# Fitting a nanobody to a helical surface on a VapC toxin

The target, a type II toxin-antitoxin system VapC family toxin from Kordiimonas pumila, poses a problem of mixed chemistry. Its largely helical site sets leucine, isoleucine and aromatic side chains beside acids, an asparagine, a histidine and a lysine. A binder has to cover nonpolar surface while leaving polar groups with either water or a partner.

Target sequence: MGQVKVVFDSCILIDYLNGIKPAKAEIEALDKGSRCISTLTWIEVMVGVEEDHIDIVSDFLASFTVLSLNADVAMASVTVRKERKIKLPDAIIEATAIANNALLVTRNTKDFQASVSVRIPYTL

Starting nanobody: QVQLVESGGGSVQAGGSLRLSCAASGKTDDINVMGWFRQAPGKEREGVAALSIVLDSTYYADSVKGRFTVSLDNAKNTVYLQMNSLKPEDTALYYCAARENFFGRLLNPENYDYWGQGTQVTVSA

The two are predicted to dock like this:
């Protein structure tokens, strides 16, 4: 049994690309097989990417396991949305971690609190 | 602040090679992208090549692909531009540039925060 899987929120990946050292530490502490992102995180990062960066950022994102918005994630998203009253994108990201037995890593303290399943490793 | 100092410019005949250096000093830990730009007389400054430090990835203008190579020596905080198969059209003042933000077009000079003073490259027919 390897490392616990981690689902990284978009802000962590964006911080990594911008050279923020705590973000680098969080990602690089994991073996590549344990580094996951949701489909929504993939989309959110790619939306910010200019044409000349597409190949480079696509290669970077391919180093993560992209966890699909499948039926299990969708059902977990309904539960998260009802219980926590957070916006649907954040509910899907948290539900992706829950459905895949993964730890959510985020800097978003507006929608998330640190818990056994959510890690908030730094603030900016 | 980051200071950039270019060197290695000069005159060569067409088909020749030159290697430009850009030594970076100051708060270089904050730099995420390095770029090379050039400006010929009467023309606008244009992007030549860029290197993303975090992803160790390079991007080139179409006009120099296959002839120019950008590389980084982290130990010396120095970026190089190896220019091979030089043409008279490559004659320009070459600038090193750096930026903190990863995002934004790599060959757009408006996206760069720090600039060197430039080094002249002259290619004779």
């Amino acid at each position: 049994m390897g490392q616990v899987k981690v689902v990284f929120d978009s802000c962590i990946l964006i911080d990594y690309l911008n050279g923020i050292k705590p973000a680098k530490a969080e990602i690089e502490a994991l073996d590549k097989g344990s580094r996951c992102i949701s489909t929504l995180t993939w989309i959110e990062v790619m939306v910010g990417v200019e044409e000349d960066h597409i190949d480079i950022v696509s290669d970077f994102l391919a180093s993560f396991t992209v966890l699909s918005l499948n039926a299990d994630v969708a059902m977990a998203s309904v539960t998260v949305r009802k219980e926590r009253k957070i916006k649907l994108p954040d509910a899907i990201i948290e539900a992706t971690a829950i459905a895949n037995n993964a730890l959510l890593v985020t800097r978003n303290t507006k929608d998330f609190q640190a818990s056994v399943s959510v890690r908030i490793p730094y603030t900016l | 602040q980051v200071q950039l100092v270019e060197s290695g410019g000069g005159s060569v005949q067409a088909g020749g090679s030159l290697r430009l250096s850009c030594a970076a000093s100051g708060k270089t830990d904050d730099i995420n992208v390095m770029g090379w730009f050039r400006q010929a007389p009467g023309k606008e400054r244009e992007g030549v090549a860029a290197l993303s430090i975090v992803l160790d990835s390079t991007y080139y203008a179409d006009s120099v692909k296959g002839r120019f190579t950008v590389s980084l020596d982290n130990a010396k905080n120095t970026v190089y531009l190896q220019m091979n198969s030089l043409k008279p059209e490559d004659t320009a003042l070459y600038y090193c540039a750096a930026r903190e933000n990863f995002f934004g077009r790599l060959l757009n000079p408006e996206n760069y925060d720090y600039w060197g003073q430039g080094t002249q490259v002259t290619v004779s027919a």

Numbering runs sequentially along each chain and follows no antibody scheme. All structures and binding changes here are computed predictions, unconfirmed by measurement.

At the start, the binder's CDR1 loop meets target Asn18 and Lys21. CDR2 lies against target Tyr16, Leu17, Asp52, Ile56 and Phe60, while CDR3 reaches Ile14, Leu17, Asn18 and part of the stretch from Gly48 to Val57. Each trial mutates the template, meaning the best design so far.

## Trial 1: p.Ser52Val/p.Arg105Pro

Binder Ser52 in CDR2 has no lasting target contact, while Arg105 in CDR3 rests against target Glu50 and forms a salt bridge with it. The variant is predicted to bind more strongly, and it becomes the template.

Val52 grazes target Ile56, and Pro105 stays against Glu50 without the charge pairing. Proline may stiffen the loop and valine may add nonpolar cover, but their contributions cannot be separated.

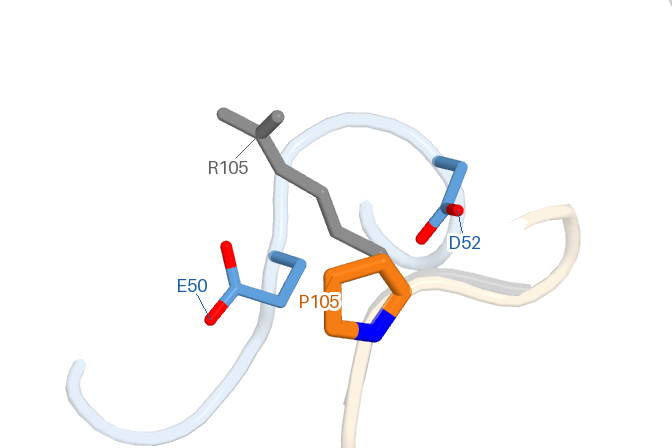
Binder p.Arg105Pro, with the old side chain gray, the new one orange, and target Glu50 and Asp52 blue. In every panel, a dashed line is a polar contact in that particular model; the description keeps to bonds found in a majority of the models.

## Trial 2: p.Phe102Trp/p.Pro105Arg

Binder Phe102 in CDR3 contacts target Leu17, Asn18, His53 and Val57, with backbone hydrogen bonds to Asn18 and His53. Pro105 meets target Glu50. Benchmarked against the template, the variant ranks far lower for predicted binding.

No reliable placement emerges. Since the starting interface accommodates Arg105, the bulkier indole is the likelier cause, though it is not tested alone.

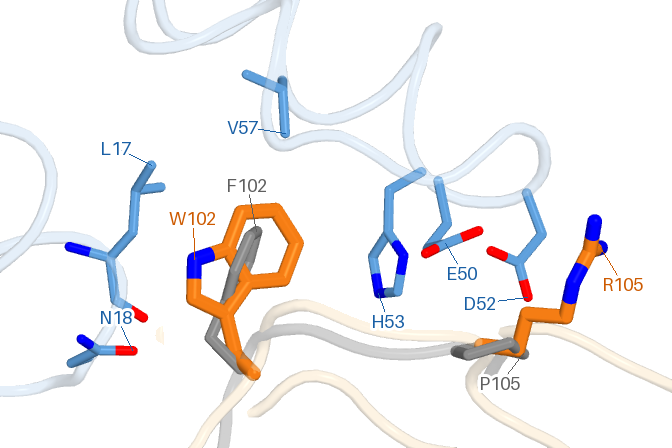
Binder p.Phe102Trp/p.Pro105Arg beside target Leu17, Asn18, Glu50 and His53.

## Trial 3: p.Leu55Asp/p.Leu106Val

Binder Leu55 in CDR2 lies on target Leu17, Ile56 and Phe60. Leu106 in CDR3 touches target Asp52 and His53, with a backbone hydrogen bond to Asp52. Introducing these mutations sharply lowers predicted affinity.

The complex is too uncertain to show new contacts. A carboxylate on that nonpolar patch would plausibly be costly to desolvate, but the shorter valine may also contribute.

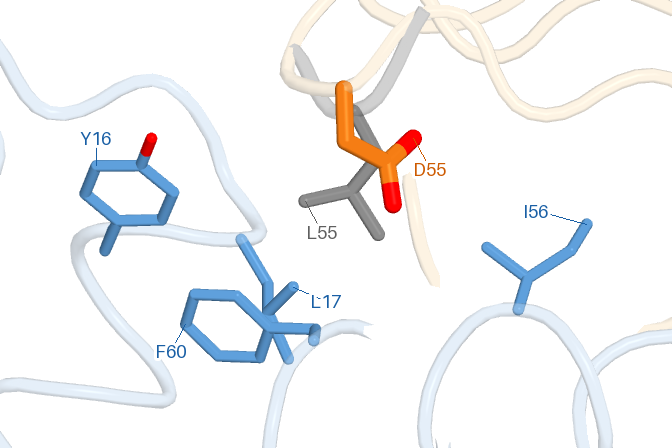
Binder p.Leu55Asp overlaid on the template pose, with target Tyr16, Leu17, Ile56 and Phe60.

## Trial 4: p.Tyr59Phe/p.Phe103Tyr

Binder Tyr59 in CDR2 leans on target Asp52, and Phe103 in CDR3 on target Ile14, Leu17 and Asn18. With both mutations in place, modelled engagement is far worse than the template's.

The binding geometry is unresolved. One ring loses a hydroxyl beside an acid, the other gains one near nonpolar side chains, and either change could be responsible.

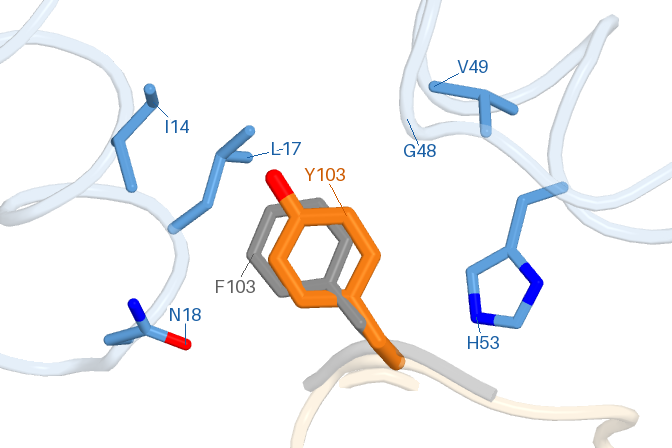
Binder p.Phe103Tyr among target Ile14, Leu17, Asn18 and Gly48.

## Trial 5: p.Leu106Asn

Binder Leu106, which sits against target Asp52 and His53, gives way to an amide of similar size. Through this single mutation, computed affinity falls steeply.

Position 106 evidently matters. Asparagine may give up leucine's packing without gaining a compensating interaction, though there is no dependable structure to show it.

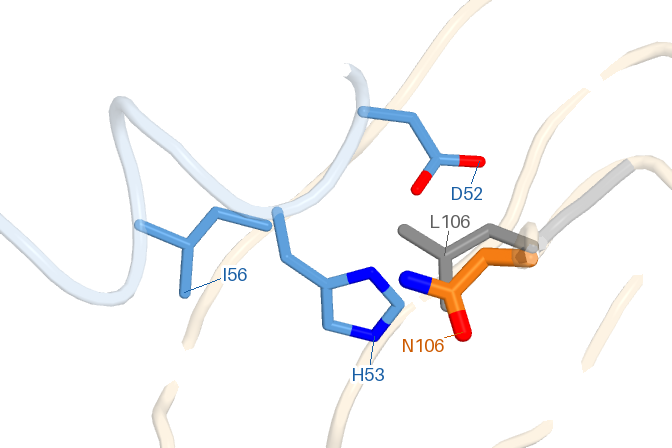
Binder p.Leu106Asn overlaid on the template pose, with target Asp52, His53 and Ile56.

## Trial 6: p.Phe102Tyr/p.Leu107Ala

Binder Phe102 spans target Leu17, Asn18, His53 and Val57, whereas Leu107 in CDR3 only brushes target Asp52. The variant is expected to bind much less strongly.

It cannot be placed with confidence. The added hydroxyl may fit poorly between the target helices, or alanine may remove support that the loop needs.

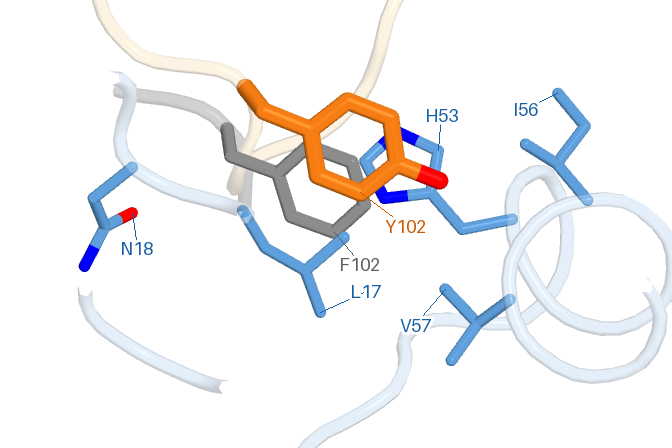
Binder p.Phe102Tyr with target Leu17, Asn18, His53 and Val57.

## Trial 7: p.Asn32Ala/p.Leu106Ile

Binder Asn32 in CDR1 touches target Asn18 and hydrogen-bonds to its backbone. Leu106 contacts target Asp52 and His53. Compared with the template, the variant ranks lower for predicted binding.

Ala32 still touches Asn18, without the hydrogen bond. Ile106 keeps His53 but loses both the packing and the backbone bond with Asp52, and binder Phe102 loses its backbone bond to His53. Branching closer to the backbone may shift CDR3, although this trial alone cannot assign the loss.

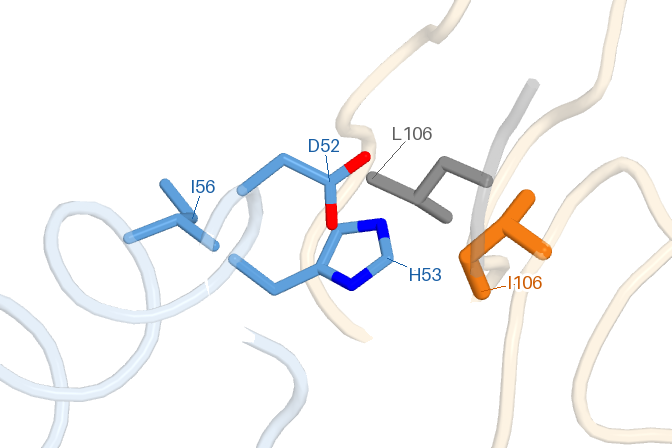
Binder p.Leu106Ile beside target Asp52, His53 and Ile56.

## Trial 8: p.Val54Pro/p.Phe102Glu

Binder Val54 in CDR2 covers target Tyr16 and Leu17, while Phe102 meets target Leu17, Asn18, His53 and Val57. Introducing proline and glutamate greatly lowers expected affinity.

No trustworthy arrangement is found. Glutamate would bring charge to a partly nonpolar surface, and proline could distort CDR2.

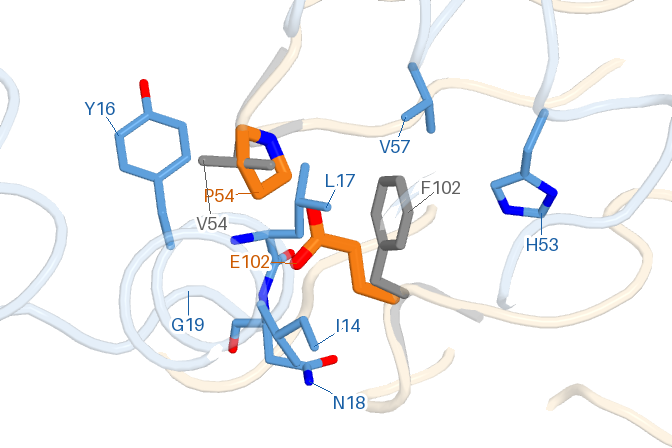
Binder p.Val54Pro/p.Phe102Glu overlaid on the template pose, with target Tyr16, Leu17, Asn18 and His53.

## Trial 9: p.Asn32Ala/p.Leu106Asp

In the template, binder Asn32 hydrogen-bonds to the backbone of target Asn18, and Leu106 rests on target Asp52 and His53. With alanine and aspartate in place, predicted engagement is about as good as the template's, and the template stays.

Ala32 remains against Asn18. Asp106 loses the Asp52 contacts but touches and hydrogen-bonds to His53. Elsewhere, binder Asp29, Tyr59 and Phe103 gain packing with target Lys21, His53 and Val49, respectively, while binder Phe102 loses its backbone bond to His53. These gains may offset the losses, so hydrophobicity alone seems not to govern position 106.

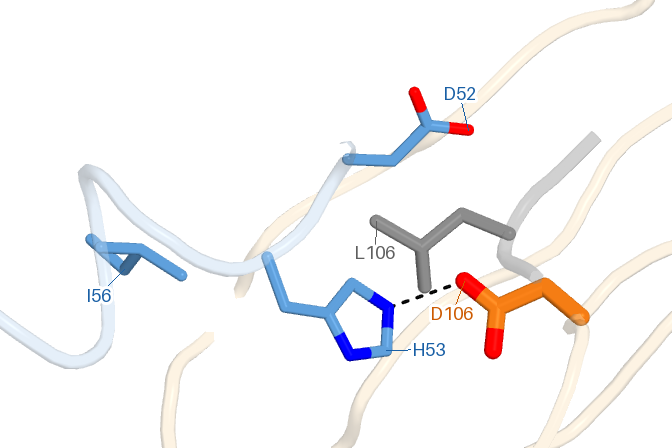
Binder p.Leu106Asp beside target Asp52, His53 and Ile56.

## Trial 10: p.Asn32Ala

Binder Asn32 alone is shortened, removing the amide that bonds to the backbone of target Asn18. Through this mutation, predicted affinity rises, and the variant becomes the template.

Ala32 keeps contact with Asn18, binder Asp29 gains packing against target Lys21, and binder Leu55 loses target Ile56. Perhaps the hydrogen bond does not repay the cost of desolvating the amide. The result also implies that Ile106 and Asp106, each tested alongside Ala32, are less favorable than leucine.

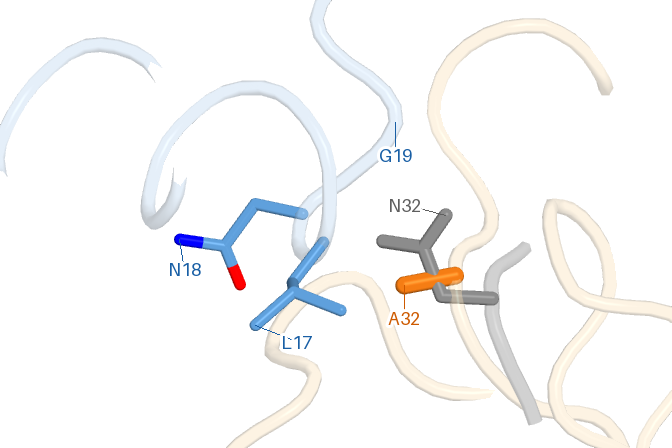
Binder p.Asn32Ala near target Leu17, Asn18 and Gly19.

## Trial 11: p.Phe102Gln/p.Phe103Thr

Binder Phe102 still contacts target Leu17, Asn18, His53 and Val57, and Phe103 now lies on target Ile14 and Gly48. The variant is predicted to bind far less strongly than the new template.

Its position on the target is uncertain. Exchanging both rings for smaller polar groups likely removes much nonpolar packing, with each mutation's share unknown.

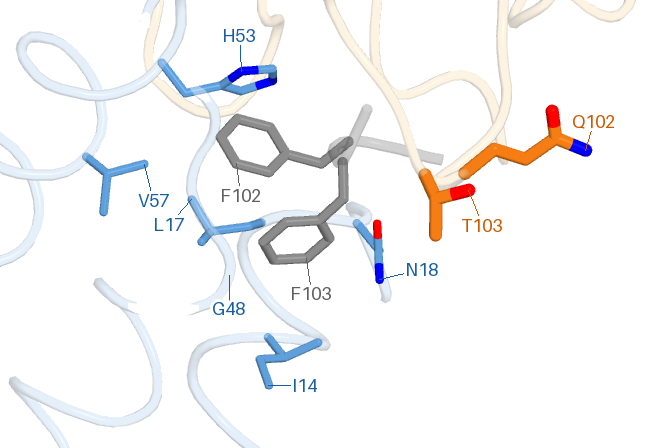
Binder p.Phe102Gln/p.Phe103Thr overlaid on the template pose, with target Ile14, Leu17, Gly48 and His53.

## Trial 12: p.Asp30Asn/p.Asn101Arg

Binder Asp30 in CDR1 makes no persistent target contact, and Asn101 in CDR3 just reaches target Asn18. Benchmarked against the template, the variant ranks higher for predicted binding and replaces it.

Asn30 and Arg101 only skim Asn18, so direct contacts do not explain the gain. Both mutations shift the binder's charge in the positive direction, which might suit a site containing acids.

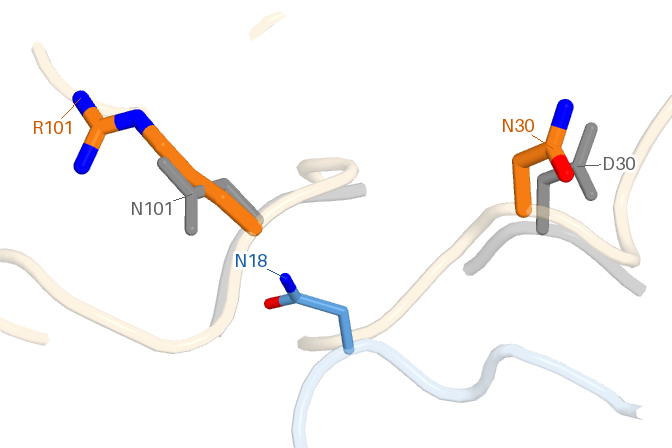
Binder p.Asp30Asn/p.Asn101Arg with target Asn18.

## Trial 13: p.Leu106Asn

The template now carries Asn30, Ala32 and Arg101, and its Leu106 retains the contacts with target Asp52 and His53. Introducing asparagine here lowers predicted affinity by a wide margin.

Again no credible complex results, so the intervening gains do not rescue this mutation. Aspartate may fare better because a carboxylate suits His53 more than an amide does, but that remains an inference.

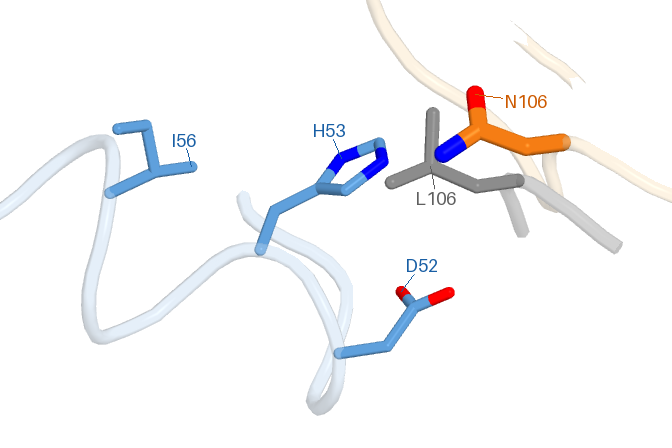
Binder p.Leu106Asn beside target Asp52, His53 and Ile56.

## Trial 14: p.Leu107Phe

Binder Leu107 has only glancing contact with target Asp52. With phenylalanine in place, modelled engagement is much worse than the template's.

The variant has no well-defined placement, and so slight a contact does not explain the loss. Leucine may help shape CDR3 in a way that a rigid ring cannot.

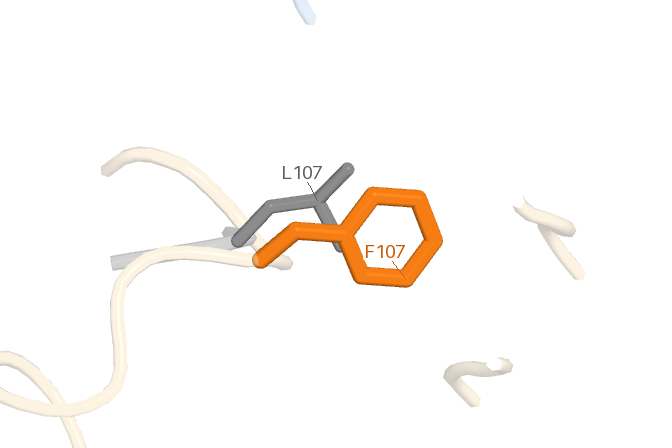
Binder p.Leu107Phe, with no target residue near enough to be drawn.

## Trial 15: p.Tyr59Arg/p.Phe102Val

Binder Tyr59 touches target Asp52, and Phe102 now reaches target Ile56 as well as Leu17, Asn18, His53 and Val57. Through these mutations, computed affinity falls sharply.

New contacts cannot be read reliably. Valine is probably too short to span the ring's partners, although arginine could also disturb the fit near Asp52.

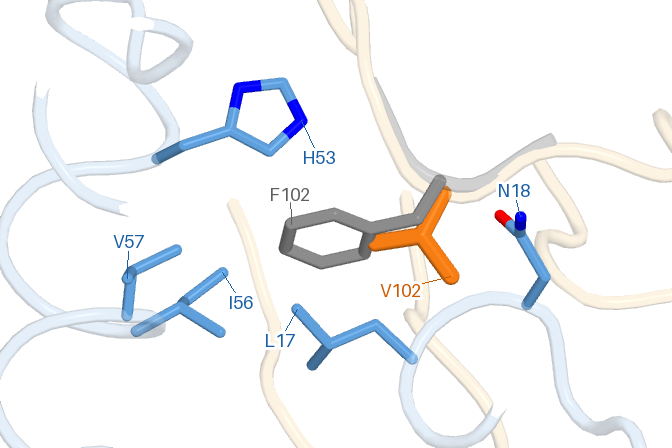
Binder p.Phe102Val overlaid on the template pose, with target Leu17, Asn18, His53, Ile56 and Val57.

## The resulting design

The best design is the template from trial 12, carrying p.Asp30Asn/p.Asn32Ala/p.Ser52Val/p.Asn101Arg/p.Arg105Pro. It ranks far above the start for predicted binding, with moderate confidence in its modelled interface.

Final nanobody: QVQLVESGGGSVQAGGSLRLSCAASGKTDNIAVMGWFRQAPGKEREGVAALVIVLDSTYYADSVKGRFTVSLDNAKNTVYLQMNSLKPEDTALYYCAARERFFGPLLNPENYDYWGQGTQVTVSA

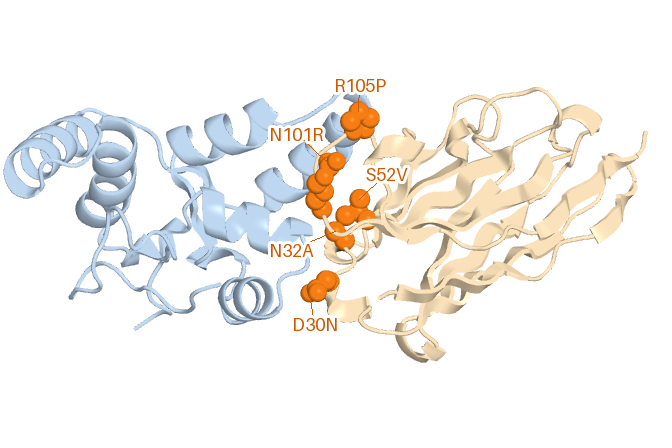
The whole final complex, with the target pale blue, the binder pale orange, and side chains that differ from the start as orange spheres.

## What this target wants

The predictions favor a nonpolar core. Binder Phe102 bridges target Leu17 and Asn18 to His53, Ile56 and Val57, and Phe103 covers target Ile14, Gly48 and Val49. Binder Val54 and Leu55 add aliphatic cover over target Tyr16, Leu17 and Phe60. Every variant altering these positions fares much worse, though always with two mutations at once.

At binder position 106, leucine is favored, meeting target Asp52 and His53 and keeping the backbone bond to Asp52. Aspartate is the least costly alternative tried. Around the core, binder Asp29 forms a salt bridge with target Lys21, Ser57 meets target Ile56, and Tyr59 meets target Asp52. The predicted gains come from the binder's periphery: a small Ala32 on its own, Val52 together with Pro105, and Asn30 together with Arg101.

The predictions argue against asparagine at binder position 106 and phenylalanine at 107, each tested alone. On the less direct evidence of paired mutations, they also favor keeping charge away from position 55 and leaving the phenylalanines at 102 and 103 unchanged in size and polarity.